Q: The target is acyl carrier protein from Streptomyces cellostaticus: MSVDNVEQPCWDEKFDSVLRQILPELPAVTPEIWDRELRALGLNSVKMVELLLRLETAYGTTLFDDDLDHRHFSTPRTMWDFVARRVNLDAAK

The starting design is an 86-residue minibinder: SKKLKESSKKIRRKFRRVLRRILPLIYDKNPSPEDIDKIADLVKDFLKELTNKFMKEIIKDLLIQLASYSENAEEYIEEIIKFLNQ

Predicted starting complex, target first:
């Protein structure tokens, strides 16, 4: 297949940029990182709130919803899935 | 059902407002006693309406961080926690 060790993240560049602003020591993106616990990557509640606020601004969407729960913030992948779903719902309106 | 959705929107908006009031105080790391008192009142009123456990945990964590800057702030925050456990 590809000879490269370069992994394309499952999320877009905008999400990657915001995530790295909050977690500047995030390792190079590999499939193993996509599903690692965000708390193990250094995400505490203060950083989580800041992350959500920056993502709302970056995508122009509302992420603080009444169905918000801890599963949305378990891993980078689940957080991206949450953001992408919200963005898609807004576009469909 | 529609009334539940509208009430959830109000809770969500108030949650965002509470977070935007607390975060600058955490970043300041030297909030005044008056600022702490205003936040404590706001949070106590909001927590009466809040049922989402995750949102409650976020607020508790932020208040704990805020309390770490001053032992006087800790007393206000413990009062809020006791209120929640009634």
């Amino acid at each position: 297949m590809s000879v490269d060790n370069v992994e394309q993240p499952c999320w877009d560049e905008k999400f990657d940029s915001v995530l790295r602003q909050i977690l500047p020591e995030l390792p190079a993106v590999t499939p193993e990182i996509w599903d690692r616990e965000l708390r193990a990557l250094g995400l505490n509640s203060v950083k989580m709130v800041e992350l959500l606020l920056r993502l709302e601004t970056a995508y122009g969407t509302t992420l603080f919803d009444d169905d918000l729960d801890h599963r949305h913030f378990s891993t980078p992948r689940t957080m991206w899935d949450f953001v992408a779903r919200r963005v898609n719902l807004d576009a469909a309106k | 059902s529609k009334k539940l959705k509208e009430s959830s929107k109000k809770i969500r908006r108030k949650f965002r407002r509470v977070l935007r009031r607390i975060l600058p105080l955490i970043y300041d790391k030297n909030p005044s006693p008056e600022d702490i008192d205003k936040i404590a009142d706001l949070v106590k009123d909001f927590l009466k309406e809040l049922t989402n456990k995750f949102m409650k945990e976020i607020i508790k964590d932020l208040l704990i961080q805020l309390a770490s800057y001053s032992e006087n702030a800790e007393e206000y925050i413990e009062e809020i926690i006791k209120f929640l456990n009634q």

Where do they meet?

A: The binder's first and third helices cover a greasy target patch including Val46, Met48, Val49, Phe64 and Leu68, bordered by acidic Glu50, Glu56, Asp65 and Asp66. All structures and binding verdicts here come from computation, not experiment. Each step mutates the current lead, initially the starting design.

Q: What happens when the binder's Phe54, in helix 3, goes to Asn?

A: The design ranks far worse. The ring lies against the target's Met48, Leu68, Asp69, His70 and Phe73, and with Asn no reliable complex emerges. A small polar amide probably cannot fill this largely hydrophobic pocket.

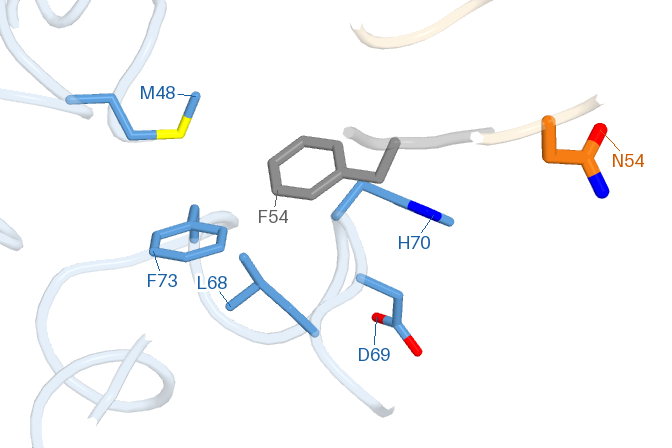
Phe54 (gray) to Asn (orange), overlaid on the earlier pose, with the target's Met48, Leu68, His70 and Phe73 in blue. Only one of the repeated predictions is pictured each time, with dashes for its possible hydrogen bonds; the description keeps to bonds found in a majority of the models.

Q: And Arg12 to His, Phe54 to Leu and Leu62 to Thr together?

A: They are predicted to be very damaging, leaving the docking uncertain. Helix 1's Arg12 forms a salt bridge with the target's Asp65, and helix 3's Leu62 rests on the target's Val46. Both change along with the pocket residue, so the blame cannot be divided.

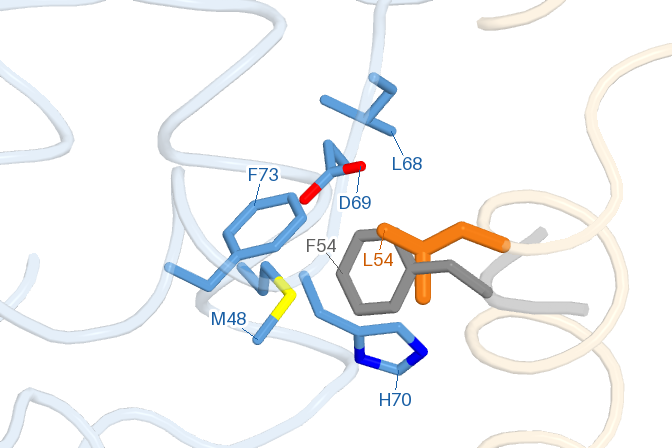
Phe54 to Leu beside the target's Met48, Leu68, His70 and Phe73.

Q: What about Asp61 to Trp, in helix 3?

A: It comes out behind in the prediction. Asp61 hydrogen-bonds to the target's Ser45, while the variant has no dependable placement. A bulky indole may be a poor substitute for that compact hydrogen-bond acceptor.

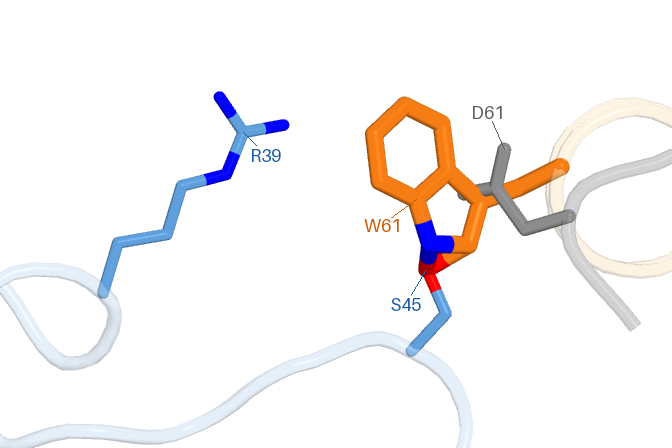
Asp61 to Trp near the target's Arg39 and Ser45.

Q: How do Arg20 to Leu and Leu62 to Arg fare?

A: The pair ranks much worse, with no convincing binding mode. Arg20, in helix 1, only grazes the target's Leu53. Placing a charge by the target's Val46 is the likelier problem, though neither mutation is isolated.

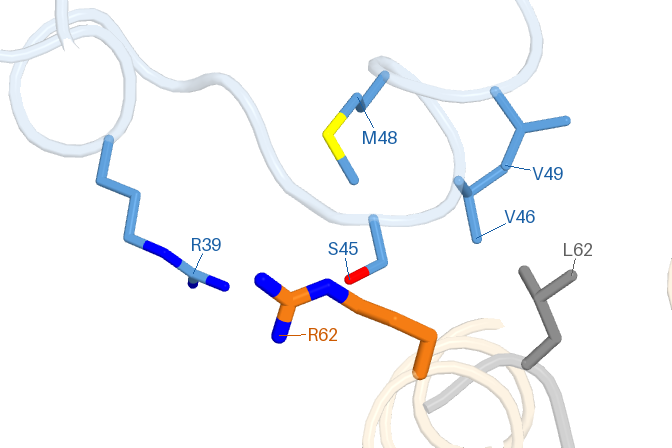
Leu62 to Arg, overlaid on the earlier pose, near the target's Ser45, Val46 and Val49.

Q: And Phe54 to Pro?

A: This is expected to be a far weaker binder, and its position is unresolved. Proline presumably leaves the target's pocket around Leu68 and Phe73 unfilled, and may also distort helix 3.

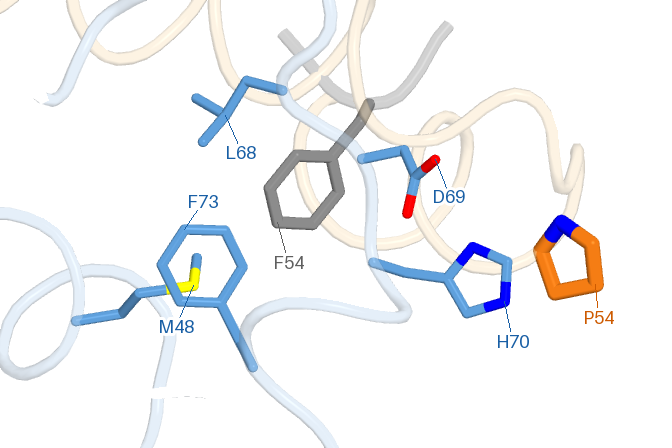
Phe54 to Pro, overlaid on the earlier pose, facing the target's Met48, Leu68 and Phe73.

Q: What does Ile58 to Leu do, in helix 3?

A: It is predicted to be advantageous and becomes the current lead. Ile touches the target's Met48, whereas Leu meets Ser45 and Val49. The binder's Leu62 also reaches Val49, although its Ser8 loses some packing against the target's Asp66. Branching farther from the backbone seems to suit this surface.

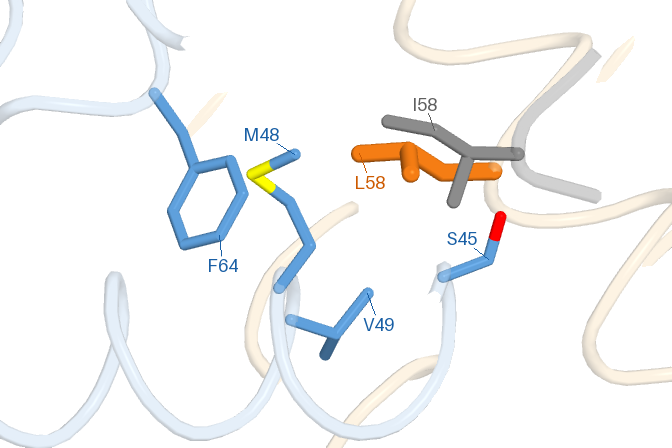
Ile58 to Leu among the target's Ser45, Met48, Val49 and Phe64.

Q: What about Arg12 to Lys with Ile26 to Asn, both in helix 1?

A: They fall far behind in the prediction, with no trustworthy pose. Arg12 binds the target's Asp65 and the Phe64 backbone, and Lys keeps the charge but has fewer hydrogen-bonding options. Ile26 only brushes the target's Val46, yet its replacement could also contribute.

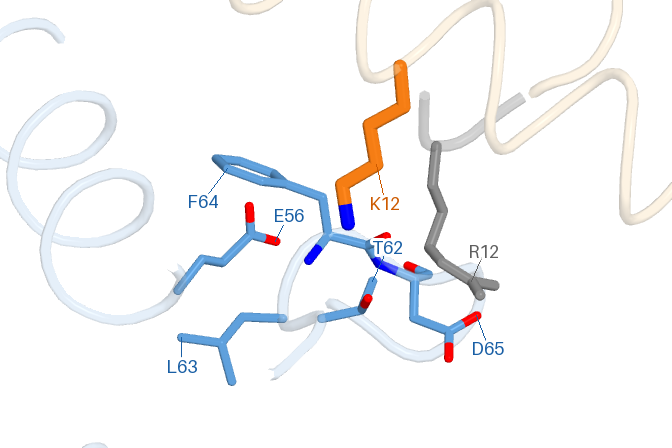
Arg12 to Lys, overlaid on the earlier pose, near the target's Thr62, Phe64 and Asp65.

Q: And Gln65 to Glu with Ser70 to Ala?

A: This design ranks better, and both mutations carry forward. In helix 3, Glu65 settles against the target's Val46, which Gln hardly reaches, while loop position 70 makes no lasting contact either way. The binder's Leu62 picks up the target's Ser45, and its Met55 loosens from the target's Leu68. These shifts do not clearly explain the gain.

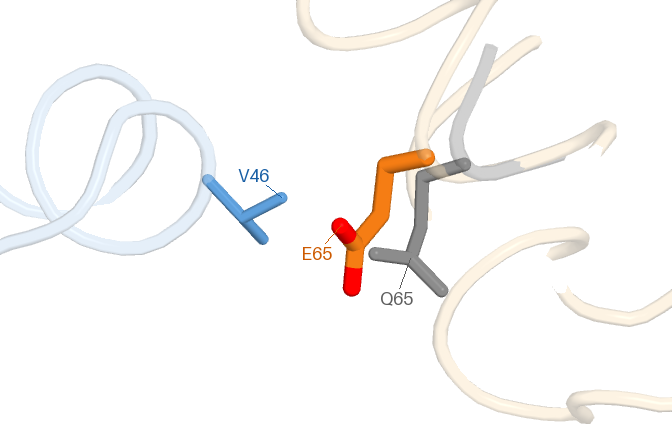
Gln65 to Glu beside the target's Val46.

Q: What follows from Ile26 to Lys, Leu58 to Thr and Asp61 to Ser?

A: A much weaker binder is expected, and no clear complex is predicted. In the current lead, Ile26 contacts the target's Val46, Leu58 covers Ser45, Met48 and Val49, and Asp61 hydrogen-bonds to Ser45. Making hydrophobic contacts polar while shortening that acceptor plausibly undermines this side of the interface.

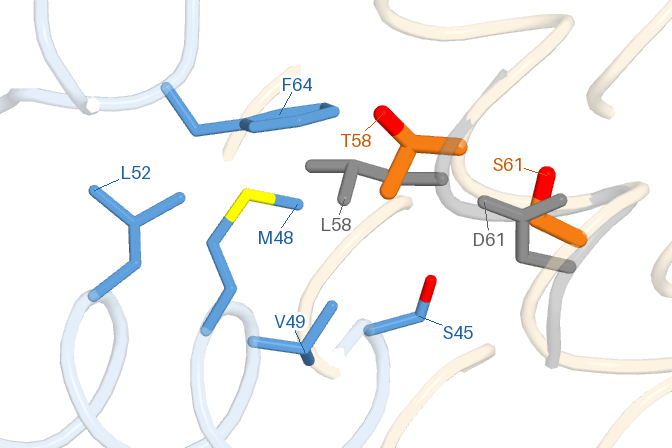
Leu58 to Thr and Asp61 to Ser near the target's Ser45, Met48 and Val49.

Q: How about Leu23 to Met, Leu58 to Ala and Glu65 to Asp?

A: The combination is predicted to be severely damaging, with the docking again in doubt. Helix 1's Leu23 leans on the target's Val49, and Glu65 on its Val46. Ala58 would probably leave a gap over the target's Met48 and Val49, but any of the three could matter.

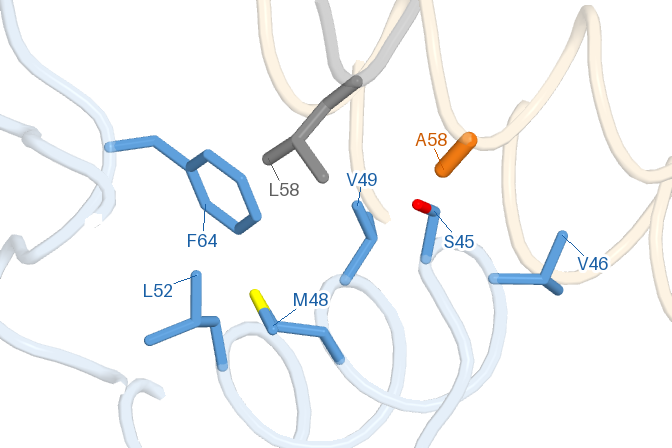
Leu58 to Ala facing the target's Ser45, Met48 and Val49.

Q: And Leu58 to Arg with Glu65 to Val?

A: They rank far worse and yield no credible arrangement. Burying arginine's charge against the target's Met48 and Val49 could be costly, although the binder's contact with Val46 may suffer too.

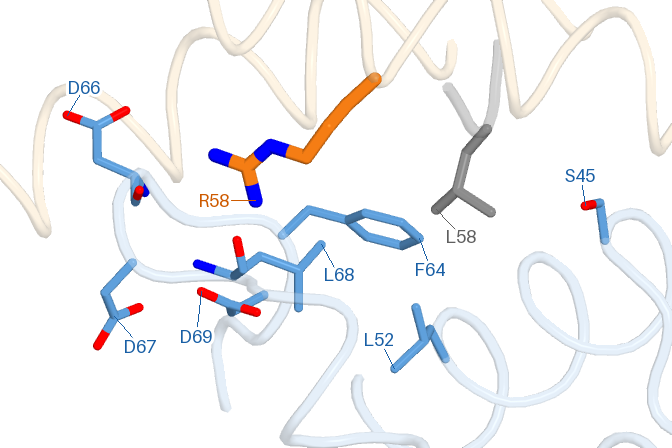
Leu58 to Arg, overlaid on the earlier pose, near the target's Ser45, Leu52, Phe64 and Leu68.

Q: What about Glu74 to Pro, in helix 4?

A: It is predicted to be tolerated, ranking about level, and the current lead stays. Neither residue consistently touches the target, which probably explains the indifference.

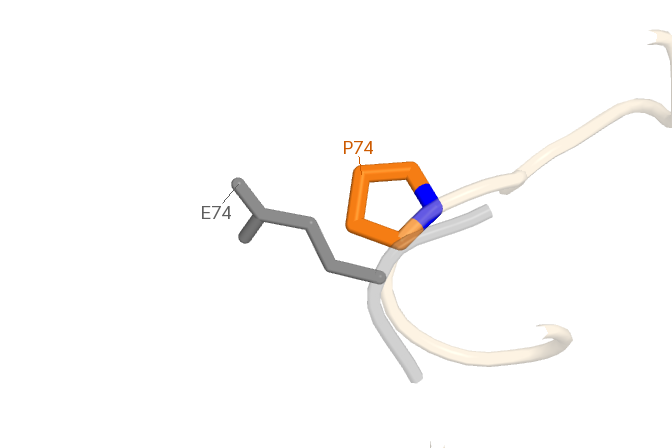
Glu74 to Pro, with no target residue near enough to draw.

Q: And Leu62 to Phe?

A: It comes out far behind in the prediction. Phe still meets the target's Ser45, Val46 and Val49, but the binder's Leu19 and Leu23 lose Val49, and Leu19 also loses the target's Phe64. The ring may wedge helix 1 away from the patch, a cost that new contacts with the target's Glu50 and Asp66 apparently cannot repay.

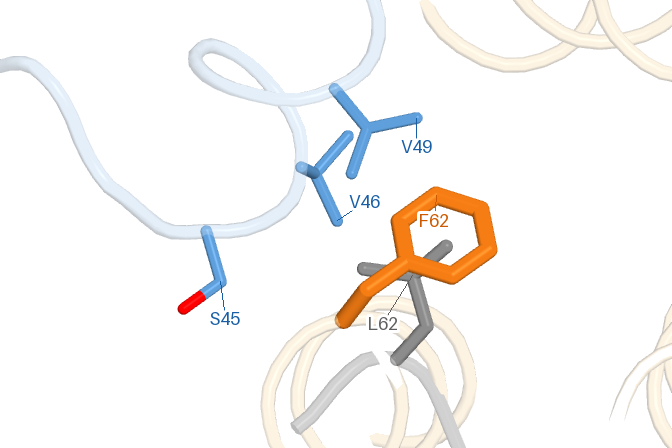
Leu62 to Phe against the target's Ser45, Val46 and Val49.

Q: What do Arg12 to Tyr, Met55 to Val and Leu62 to Ile give?

A: The design ranks about the same and is not kept. Tyr12 trades the salt bridge for hydrogen bonds to the target's Asp66 and Asp65 backbone. Val55, in helix 3, engages the target's Leu68, while Ile62 keeps Val46 and Val49 but drops Ser45. Gains and losses may cancel, and the salt bridge looks replaceable in this combination.

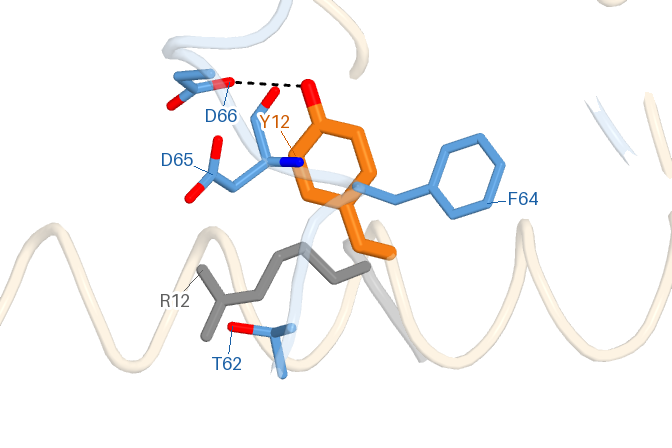
Arg12 to Tyr beside the target's Phe64, Asp65 and Asp66.

Q: And Phe15 to Met, in helix 1?

A: The prediction is essentially unchanged, so Phe remains in the current lead. Both side chains rest on the target's Phe64, suggesting that hydrophobic contact suffices without a ring.

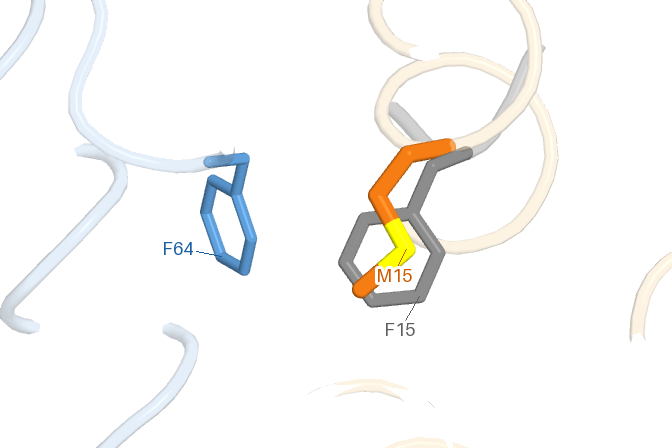
Phe15 to Met against the target's Phe64.

Q: What about Asn52 to Tyr, in the loop before helix 3?

A: It is predicted to be highly damaging. Asn hydrogen-bonds to the target's backbone at Asp66 and Leu68, whereas Tyr merely lies against Asp66. The binder's Arg12 also loses its salt bridge. The small amide seems to pin the two loops together in a way the ring cannot.

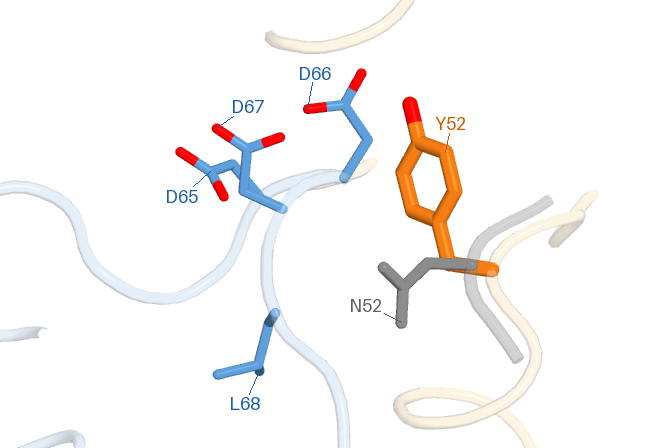
Asn52 to Tyr by the target's Asp65, Asp66, Asp67 and Leu68.

Q: And Phe15 to Leu, Leu19 to Phe and Phe54 to Met?

A: This is expected to be a stronger binder and becomes the current lead. In helix 1, Leu15 keeps the target's Phe64, and Phe19 keeps Val49 and Phe64. Met54 holds the pocket contacts and adds the target's Met48, which Phe54 no longer reaches in the preceding lead. The binder's Arg12 also regains its hydrogen bond to the target's Phe64 backbone. Redistributed hydrophobic bulk may fit better, but no single mutation can take the credit.

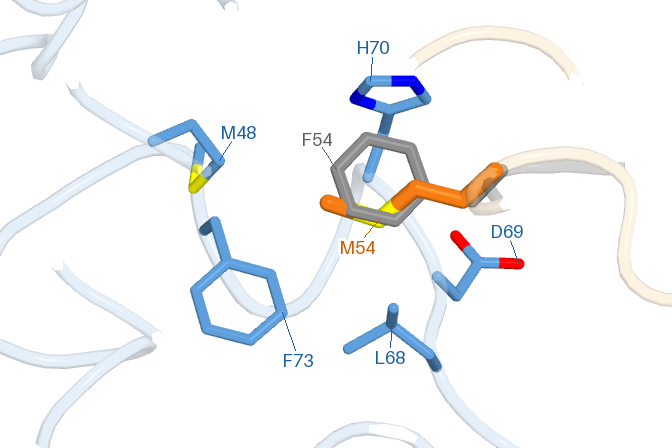
Phe54 to Met among the target's Met48, Leu68, Asp69, His70 and Phe73.

Q: Which design is best overall?

A: That last one, which ranks far better than the start and has a confidently predicted interface. It carries Leu15, Phe19, Met54, Leu58, Glu65 and Ala70: SKKLKESSKKIRRKLRRVFRRILPLIYDKNPSPEDIDKIADLVKDFLKELTNKMMKELIKDLLIELASYAENAEEYIEEIIKFLNQ

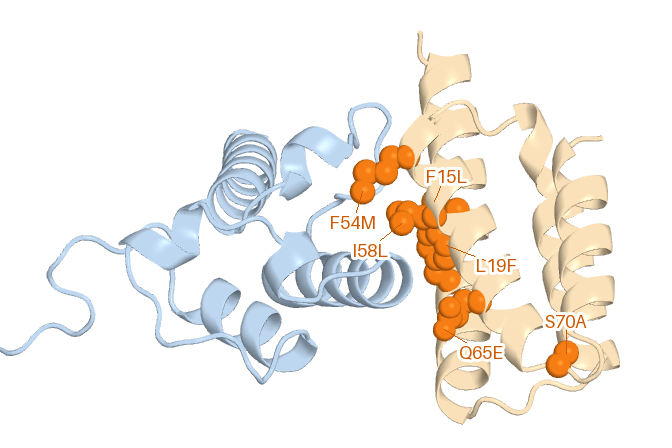
The final complex, with the target pale blue, the binder pale orange and the mutated side chains as orange spheres.

Q: So what does this target want from a binder?

A: The predictions favor a closely fitted hydrophobic core. Binder position 54 suits a large nonpolar side chain, Met or Phe, in the target's Met48, Leu68 and Phe73 pocket. Leu suits positions 58 and 62, over the target's Val46, Met48 and Val49, while hydrophobic residues at 15 and 19 cover its Phe64.

Around the rim, they favor polar partners: the binder's Asn52 for the target's loop backbone, Asp61 for Ser45, and Arg12 for Asp65, though Tyr12 serves in one combination. The binder's Arg16 and Tyr27, never varied, pair with the target's Glu56 and Glu50.

They disfavor Asn or Pro at binder position 54 and bulky rings at 52, 61 or 62. Small, polar or charged residues at 58 and 62 also look risky, though that evidence comes only from combined mutations.